# A nanobody against a putative Se/S carrier domain

The target is a putative Se/S carrier protein-like domain-containing protein from Clostridia; the sequence here may be just one domain of it.

Its site is mostly helical: Lys22 and Tyr23, with the loop residue Val25 nearby, and a stretch from Ser48 to Leu60 that includes Val52, Arg53, Gln55, Ala56 and Arg59. All structures and binding outcomes here are computed, not measured.

Target sequence: MTILAVFRSRAQCMDYAGRLYKYGVAAQTVSAPKEAHIGCGLCVRFDSAAFVRAQAVLRLGRYSAFKGFYKMEYRNGRPVVAPYSAVYGG

Starting nanobody: QVQLVESGGGLVQAGGSLRLSCAASGNISGIKVMGWYRQTPGSQRELVATILGLKGSYAGNTNYVDSVKGRFTISGDNAKNTVYLQMSSLKPEDTAVYYCNLLVSGKRPNEAYNYWGQGTQVTVSS

Structure prediction before any mutation:
């Protein structure tokens, strides 16, 4: 399952992707899908197997422009996104 | 400052079980994420399982790569600063060097440290 981390800041998005890579999470910066209705450019894509680690990295960086995590799947060849929340303590 | 020591690897027949241990020593404070990675020759290390913290409000937050779900269980003992990987129903495809990893926050904002163990070989014979 694919997870998107969405930011209102291109700079914070790119910084987050770089830290994910540094800390052992394979991630890519990608254009936000229109279906997410976010109205802005970049997000970070990674596999849900890394979600616990990705959340920890997010908190370490204190990203003020972070908007949320979303899950992405395809239905009939079209991307469908929905908010993704899992309990992250701390 | 922080040292990770893995143990529990070895040779086992397909269908068998192994329990890997990773003991962390040194000064550990702040947010911590522990995990197991594995690597075969000629490939990049891949994430196998992660756990957020070892006890308390963080306990039980785990993720697994799909290929090991239902067969492997990551767990921790916060009192011993130790993480375990219980591996069951082992397959030849699980043969790899397994590395323990610890990610901890630093004292300053945006500061984090990533520690790796030396690795322990797991070999699954058919």
């Amino acid at each position: 399952m694919t997870i998107l981390a969405v930011f209102r800041s291109r700079a914070q998005c790119m910084d987050y992707a770089g830290r994910l890579y540094k800390y052992g999470v394979a991630a890519q910066t990608v254009s936000a899908p229109k279906e997410a209705h976010i109205g802005c450019g970049l997000c970070v894509r990674f596999d849900s197997a890394a979600f616990v680690r990705a959340q920890a990295v997010l908190r370490l960086g204190r990203y003020s422009a972070f908007k949320g995590f979303y899950k992405m799947e395809y239905r009939n060849g079209r991307p469908v996104v929905a908010p993704y929340s899992a309990v992250y303590g701390g | 400052q922080v040292q990770l020591v893995e143990s529990g690897g070895g040779l086992v027949q397909a269908g068998g079980s192994l329990r890997l241990s990773c003991a962390a020593s040194g000064n550990i404070s702040g947010i911590k994420v522990m995990g197991w990675y594995r690597q075969t020759p000629g490939s990049q290390r891949e994430l196998v399982a992660t756990i957020l913290g070892l006890k308390g409000s963080y306990a039980g937050n785990t993720n697994y790569v799909d290929s090991v779900k239902g067969r492997f269980t990551i767990s921790g003992d916060n009192a011993k600063n130790t993480v375990y990987l219980q591996m069951s129903s082992l397959k030849p495809e699980d043969t790899a060097v397994y590395y323990c990893n610890l990610l901890v926050s630093g004292k300053r904002p945006n500061e984090a440290y990533n520690y790796w163990g030396q690795g322990t070989q797991v070999t699954v014979s058919s």

Numbering runs sequentially along each chain, not by an antibody scheme. Mutations are always in the binder, and each step is compared with the working design, the best so far.

## CDR3 and CDR1 around the target's Tyr23 and Leu60

What do L103W, S105V and P109A do? Leu103 rests on the target's Tyr23 and Arg53, Ser105 meets its Leu60, and Pro109 grazes Leu60.

Result: Predicted affinity increases, and all three are kept. Trp103 additionally reaches Val25, and Val105 adds Tyr23. The pose shifts, bringing the binder's Ile31 onto Ala56, Arg59 and Leu60, while its Tyr37 loses hydrogen bonds to Gly24 and Arg53. Broader nonpolar packing probably outweighs that loss, though no single mutation can be credited.

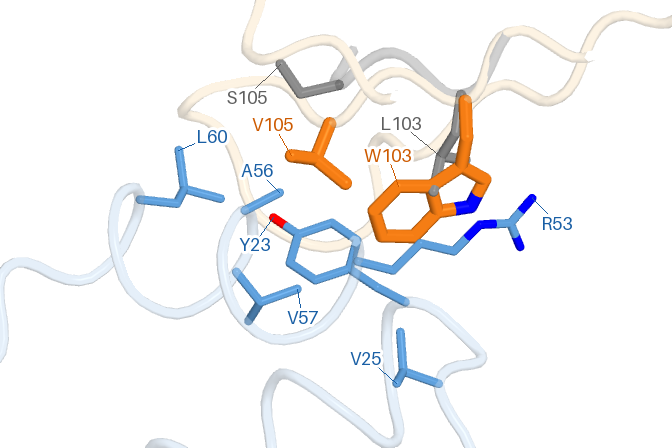
L103W and S105V near Tyr23, Val25, Arg53 and Leu60, with old side chains gray, new ones orange and target residues blue. Throughout, dashed lines are the polar contacts of just the one model drawn; only those that persist from model to model count as bonds in the text.

How do A112I and N114L fare? Ala112 sits against the target's Tyr23, and Asn114 now only brushes its Arg53.

Result: The pair is predicted to be severely damaging and is dropped. No reliable pose emerges; branched isoleucine may not fit where alanine did.

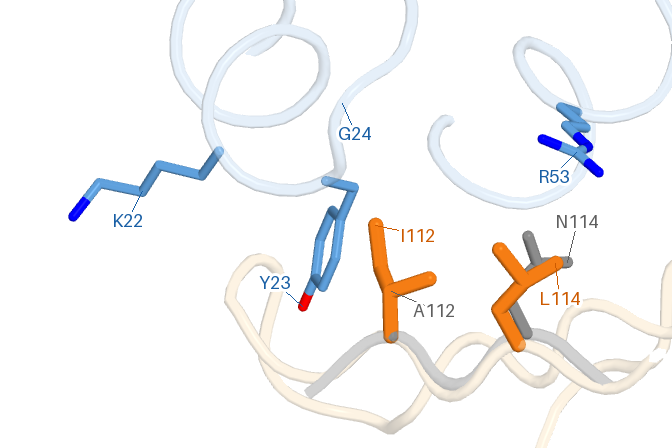
A112I and N114L on the earlier pose, beside Tyr23 and Arg53.

What about I31F with A109S? Ile31, in CDR1, covers the target's Ala56, Arg59 and Leu60, while Ala109 skims its Tyr23.

Result: This variant is expected to be a much weaker binder and is discarded. Phe31 keeps the same partners, Ser109's backbone hydrogen-bonds to Tyr23, and the bond to the target's Gln55 passes from the binder's Gly60 to its Asn61. These contacts do not explain so large a drop.

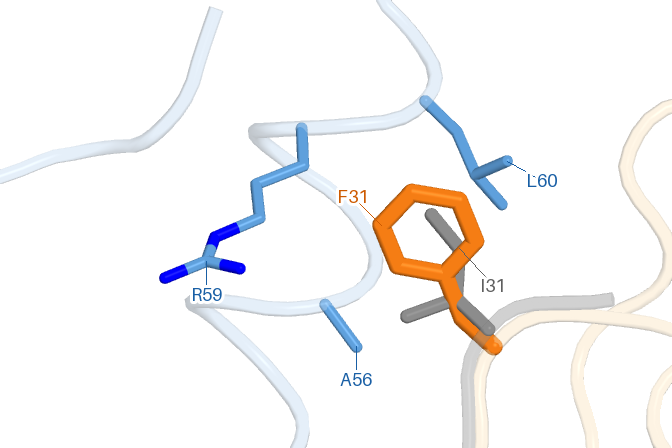
I31F against Ala56, Arg59 and Leu60.

What happens with N101Y, N110W and A112G? Asn101 hydrogen-bonds to the target's Arg53, Asn110 lightly touches Lys22 and Tyr23, and Ala112 leans on Tyr23.

Result: The variant is far less likely to bind, by the model, and is set aside. It has no dependable pose. Replacing Arg53's compact polar partner with a ring, or removing Ala112's methyl group, could each contribute.

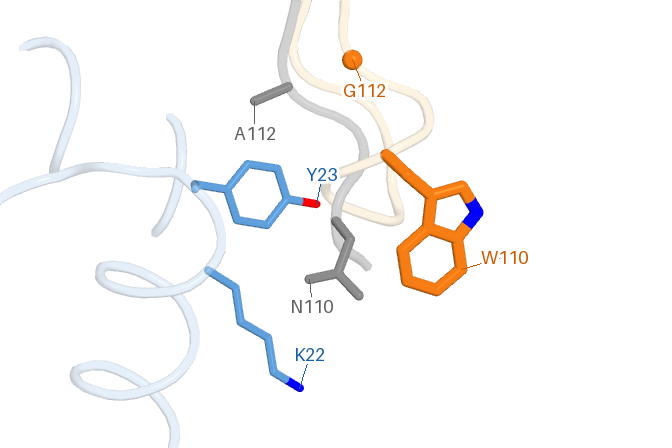
N110W and A112G near Lys22 and Tyr23.

What follows from W103M, R108N and N110R? Trp103 spans the target's Tyr23, Val25 and Arg53, Arg108 has no lasting contact, and Asn110 skirts Lys22 and Tyr23.

Result: Predicted affinity decreases, so the working design stands. Met103 trades Val25 for Val57, and the pose moves, restoring Tyr37's hydrogen bonds but pulling Ile31 off Ala56 and Leu60. Arg110 bonds through its backbone to the target's Arg19 but lies near its Arg62. Lost packing and charge repulsion are both plausible costs.

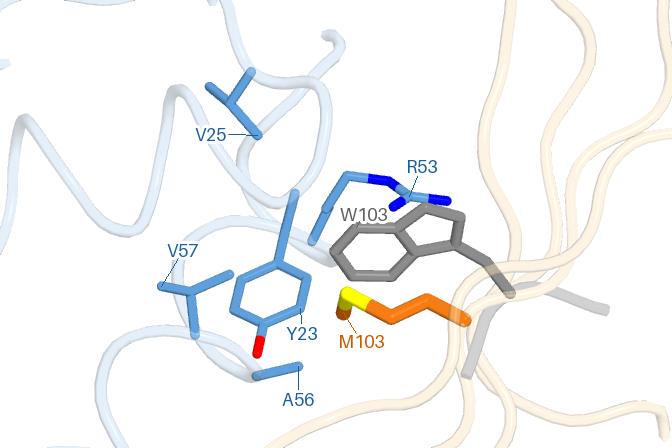
W103M among Tyr23, Val25, Arg53 and Val57.

What does N110K do alone? Asn110 makes only glancing contact with the target's Lys22 and Tyr23.

Result: The mutation is predicted to be advantageous and joins the working design. Lys110 touches those residues just as lightly, but the binder's Tyr37 regains its hydrogen bond to Arg53, so the benefit may be indirect.

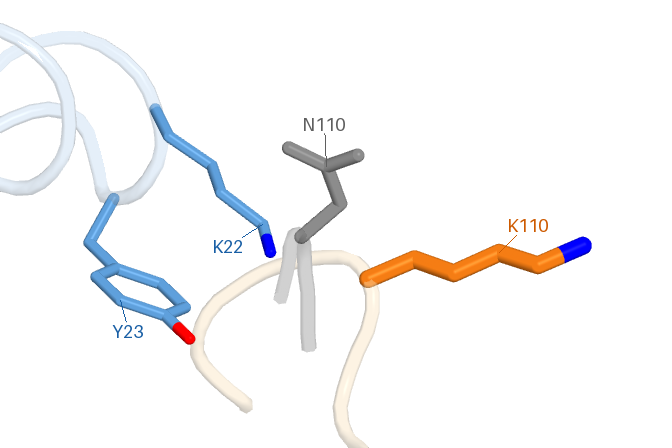
N110K beside Lys22 and Tyr23.

## CDR1, CDR2 and CDR3 along the Val52 to Leu60 helix

How do V33Y, I51M and S57V fare? Val33 nestles against the target's Val52 and Arg53, Ile51 grazes Val52, and Ser57 has no steady partner.

Result: They are expected to hurt badly and are not kept. The model cannot place the binder with confidence, perhaps because tyrosine is too large for Val33's spot against the helix.

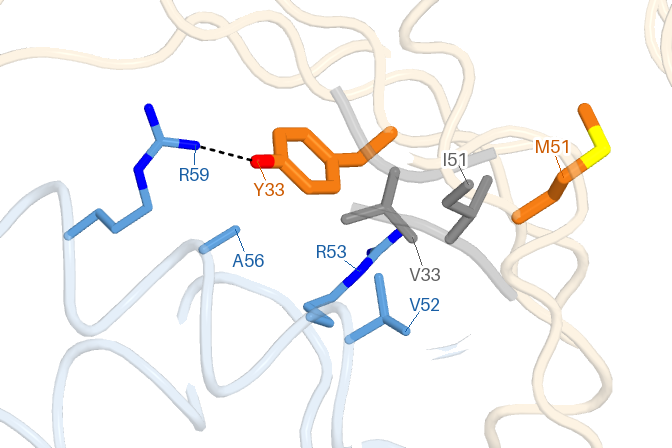
V33Y and I51M near Val52 and Arg53.

What about L52M with Y58K? The binder's Leu52 lies on the target's Gln55, Ala56 and Arg59, while Tyr58 makes no regular contact.

Result: The pair is predicted to be tolerated, without a gain, and is not adopted. Met52 adds the target's Val52, while the binder's Val105 loses Ala56. Flexible, nonpolar methionine seems a fair substitute for leucine.

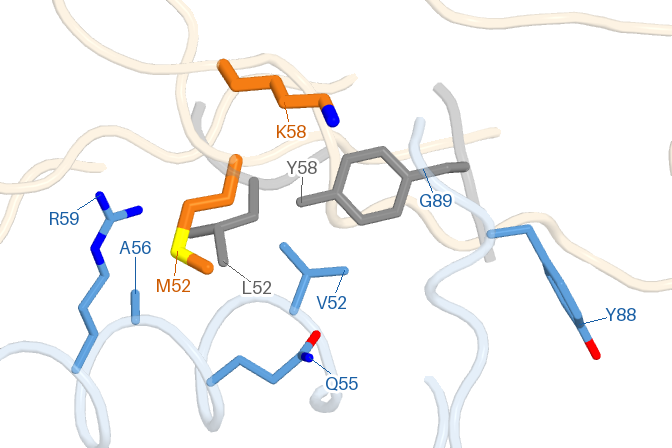
L52M and Y58K, with Val52, Gln55, Ala56 and Arg59.

What comes of I31G, A109T and A112M? Ile31 contacts the target's Ala56, Arg59 and Leu60, Ala109 brushes Lys22 and Tyr23, and Ala112 abuts Tyr23.

Result: Predicted affinity decreases sharply, and the variant, which has no trustworthy pose, is dropped. Glycine removes Ile31's packing surface, and methionine may crowd Tyr23.

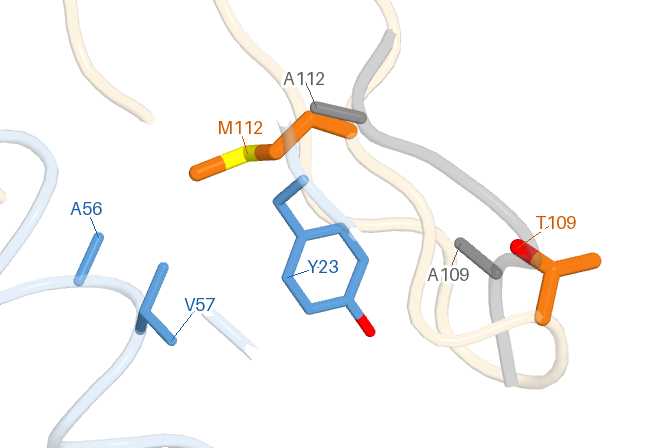
A112M and A109T on the earlier pose, with Tyr23, Ala56 and Val57.

What do I31D, V33Y and S57F do? Ile31 and Val33 together cover the target's helix from Val52 to Leu60; Ser57 holds no steady contact.

Result: A much weaker binder is expected, and the working design stays. No convincing pose is found. Aspartate puts charge against nonpolar Ala56 and Leu60, a likely penalty, and Tyr33 may again be too bulky.

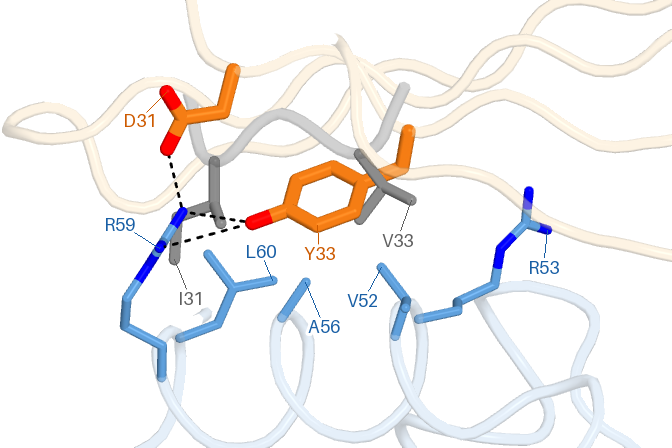
V33Y and I31D along Val52, Arg53, Ala56 and Leu60.

## The Tyr23 patch and the surrounding loops

What happens with W103Y and A112T? Both old residues press on the target's Tyr23, and Trp103 also covers Val25 and Arg53.

Result: The model makes this variant far less likely to bind, and it is discarded. In a shifted pose, Thr112 still meets Tyr23, but Tyr103 retains only Arg53. A single ring apparently cannot bridge the patch as tryptophan does, though threonine may share the blame.

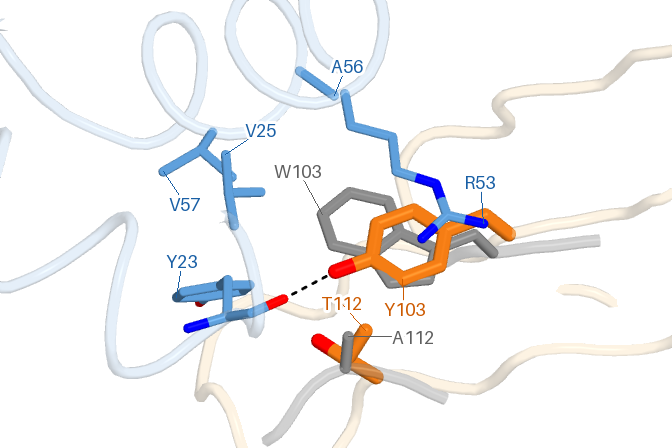
W103Y and A112T near Tyr23, Val25 and Arg53.

How do K32P and G106A fare? Lys32 has no stable contact, and Gly106's backbone hydrogen-bonds to the target's Tyr23.

Result: The pair is expected to help, and both are carried forward. Ala106 preserves the bond, Pro32 finds no steady partner, and the binder's Lys107 now packs against Leu60. Both mutations restrict the backbone, which may steady CDR1 and CDR3.

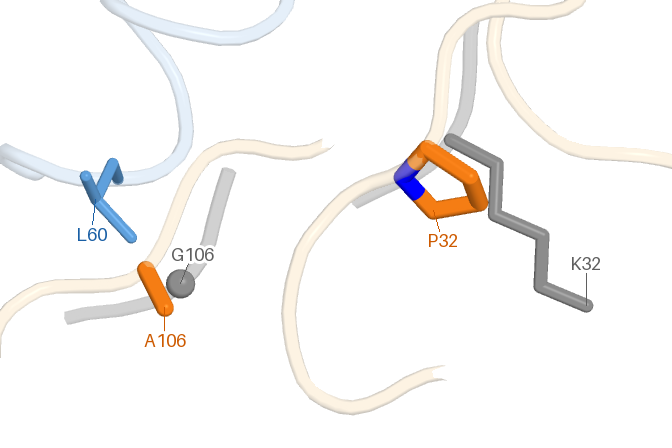
G106A and K32P, with Leu60.

What does E111S do? Glu111 only skims the target's Lys22 and Tyr23.

Result: Predicted affinity is essentially unchanged, so Glu111 stays. Serine makes the same faint contacts, suggesting that the negative charge matters little despite Lys22 nearby.

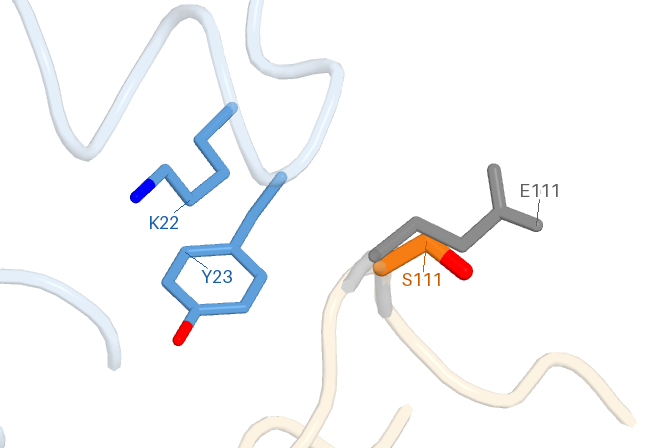
E111S beside Lys22 and Tyr23.

What about I51V, L52Y and A106G? Ile51 brushes the target's Val52, Leu52 rests on Ala56 and Arg59, and Ala106's backbone bonds to Tyr23.

Result: The set is predicted to be highly damaging and is left behind, with no reliable pose. An earlier working design carried Gly106, so suspicion falls more on CDR2, where a rigid ring at 52 may fit worse than leucine or methionine.

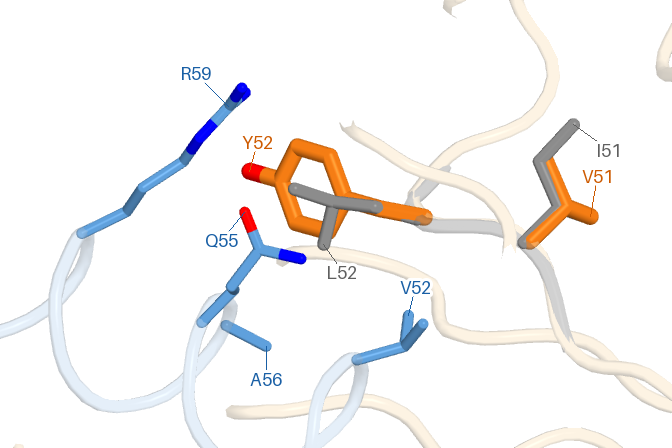
L52Y and I51V on the earlier pose, near Val52, Ala56 and Arg59.

What follows from W103I, V105L and A112D? All three old residues touch the target's Tyr23; Trp103 also meets Val25 and Arg53, and Val105 meets Ala56 and Leu60.

Result: Predicted affinity decreases steeply, and none is kept. The pose is uncertain, plausibly because the cluster around Tyr23 loses its large ring and gains a charge.

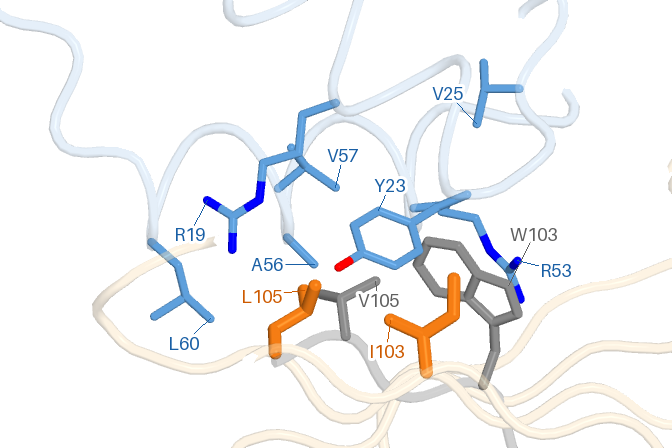
V105L and W103I amid Tyr23, Val25, Arg53 and Leu60.

How do K107A, A109W and K110W fare? Lys107 lies against the target's Leu60, Ala109's backbone hydrogen-bonds to Lys22, and Lys110 grazes Lys22.

Result: They are expected to hurt and are not adopted. Ala107 hardly reaches Leu60, neither tryptophan packs firmly, and the backbone bonds to Lys22 and Gln55 disappear. The added bulk seemingly offers nothing to offset these losses.

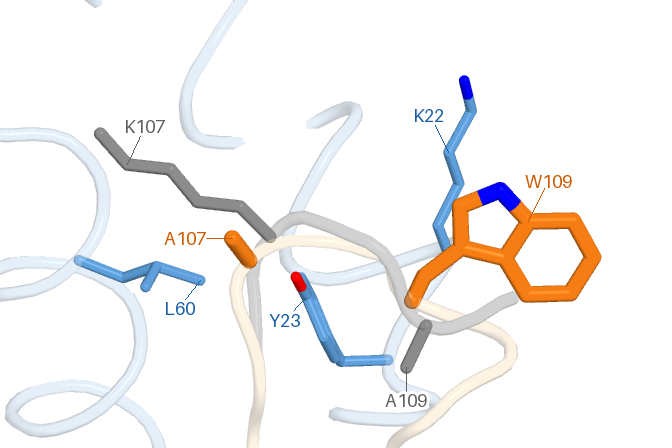
K107A and A109W near Lys22, Tyr23 and Leu60.

What do K55R and Y58S do? Neither Lys55 nor Tyr58, both in CDR2, touches the target consistently.

Result: Both are predicted to be tolerated, with no gain, so the working design stands. The new residues also lack steady contacts, which probably explains the indifference.

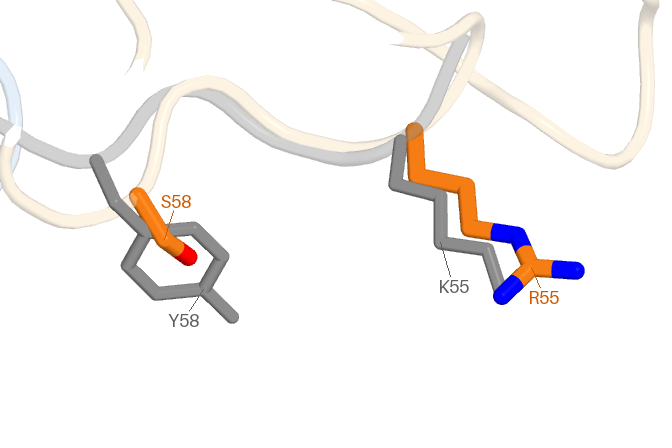
Y58S and K55R, with no target residue close enough to draw.

## The whole interface

The best design carries K32P, L103W, S105V, G106A, P109A and N110K. It has a confidently modelled interface and is expected to be a much stronger binder than the start.

Final sequence: QVQLVESGGGLVQAGGSLRLSCAASGNISGIPVMGWYRQTPGSQRELVATILGLKGSYAGNTNYVDSVKGRFTISGDNAKNTVYLQMSSLKPEDTAVYYCNLWVVAKRAKEAYNYWGQGTQVTVSS

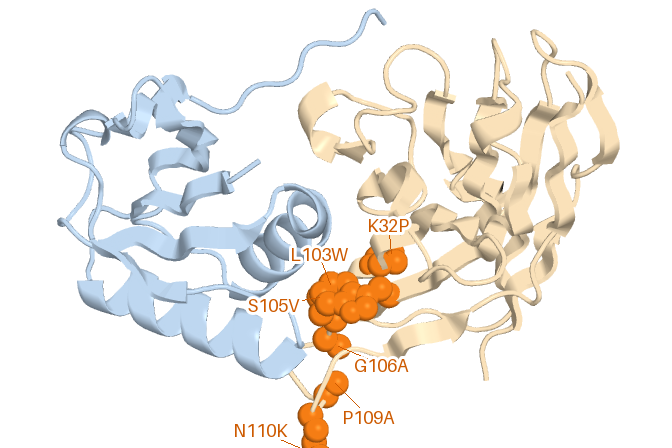
The final complex, with the target pale blue, the binder pale orange and changed side chains as orange spheres.

What does this target want? The predictions favor nonpolar coverage of its Tyr23 and neighboring helix: a broad tryptophan at binder position 103, compact valine at 105, and aliphatic side chains at 31, 33 and 52. The target's Arg53 takes hydrogen bonds from the binder's Tyr37 and Asn101, while its Lys22, Tyr23 and Gln55 bond to binder backbone. Lysine at 107 and 110 and a less flexible backbone at 32 and 106 accompany predicted gains, whereas 55, 58 and 111 appear permissive.

The predictions argue against rings at 31, 33 or 52, glycine or aspartate at 31, anything smaller than tryptophan at 103, and replacing Ala112. Each of those warnings comes from combined mutations, so the blame on any one position remains an inference.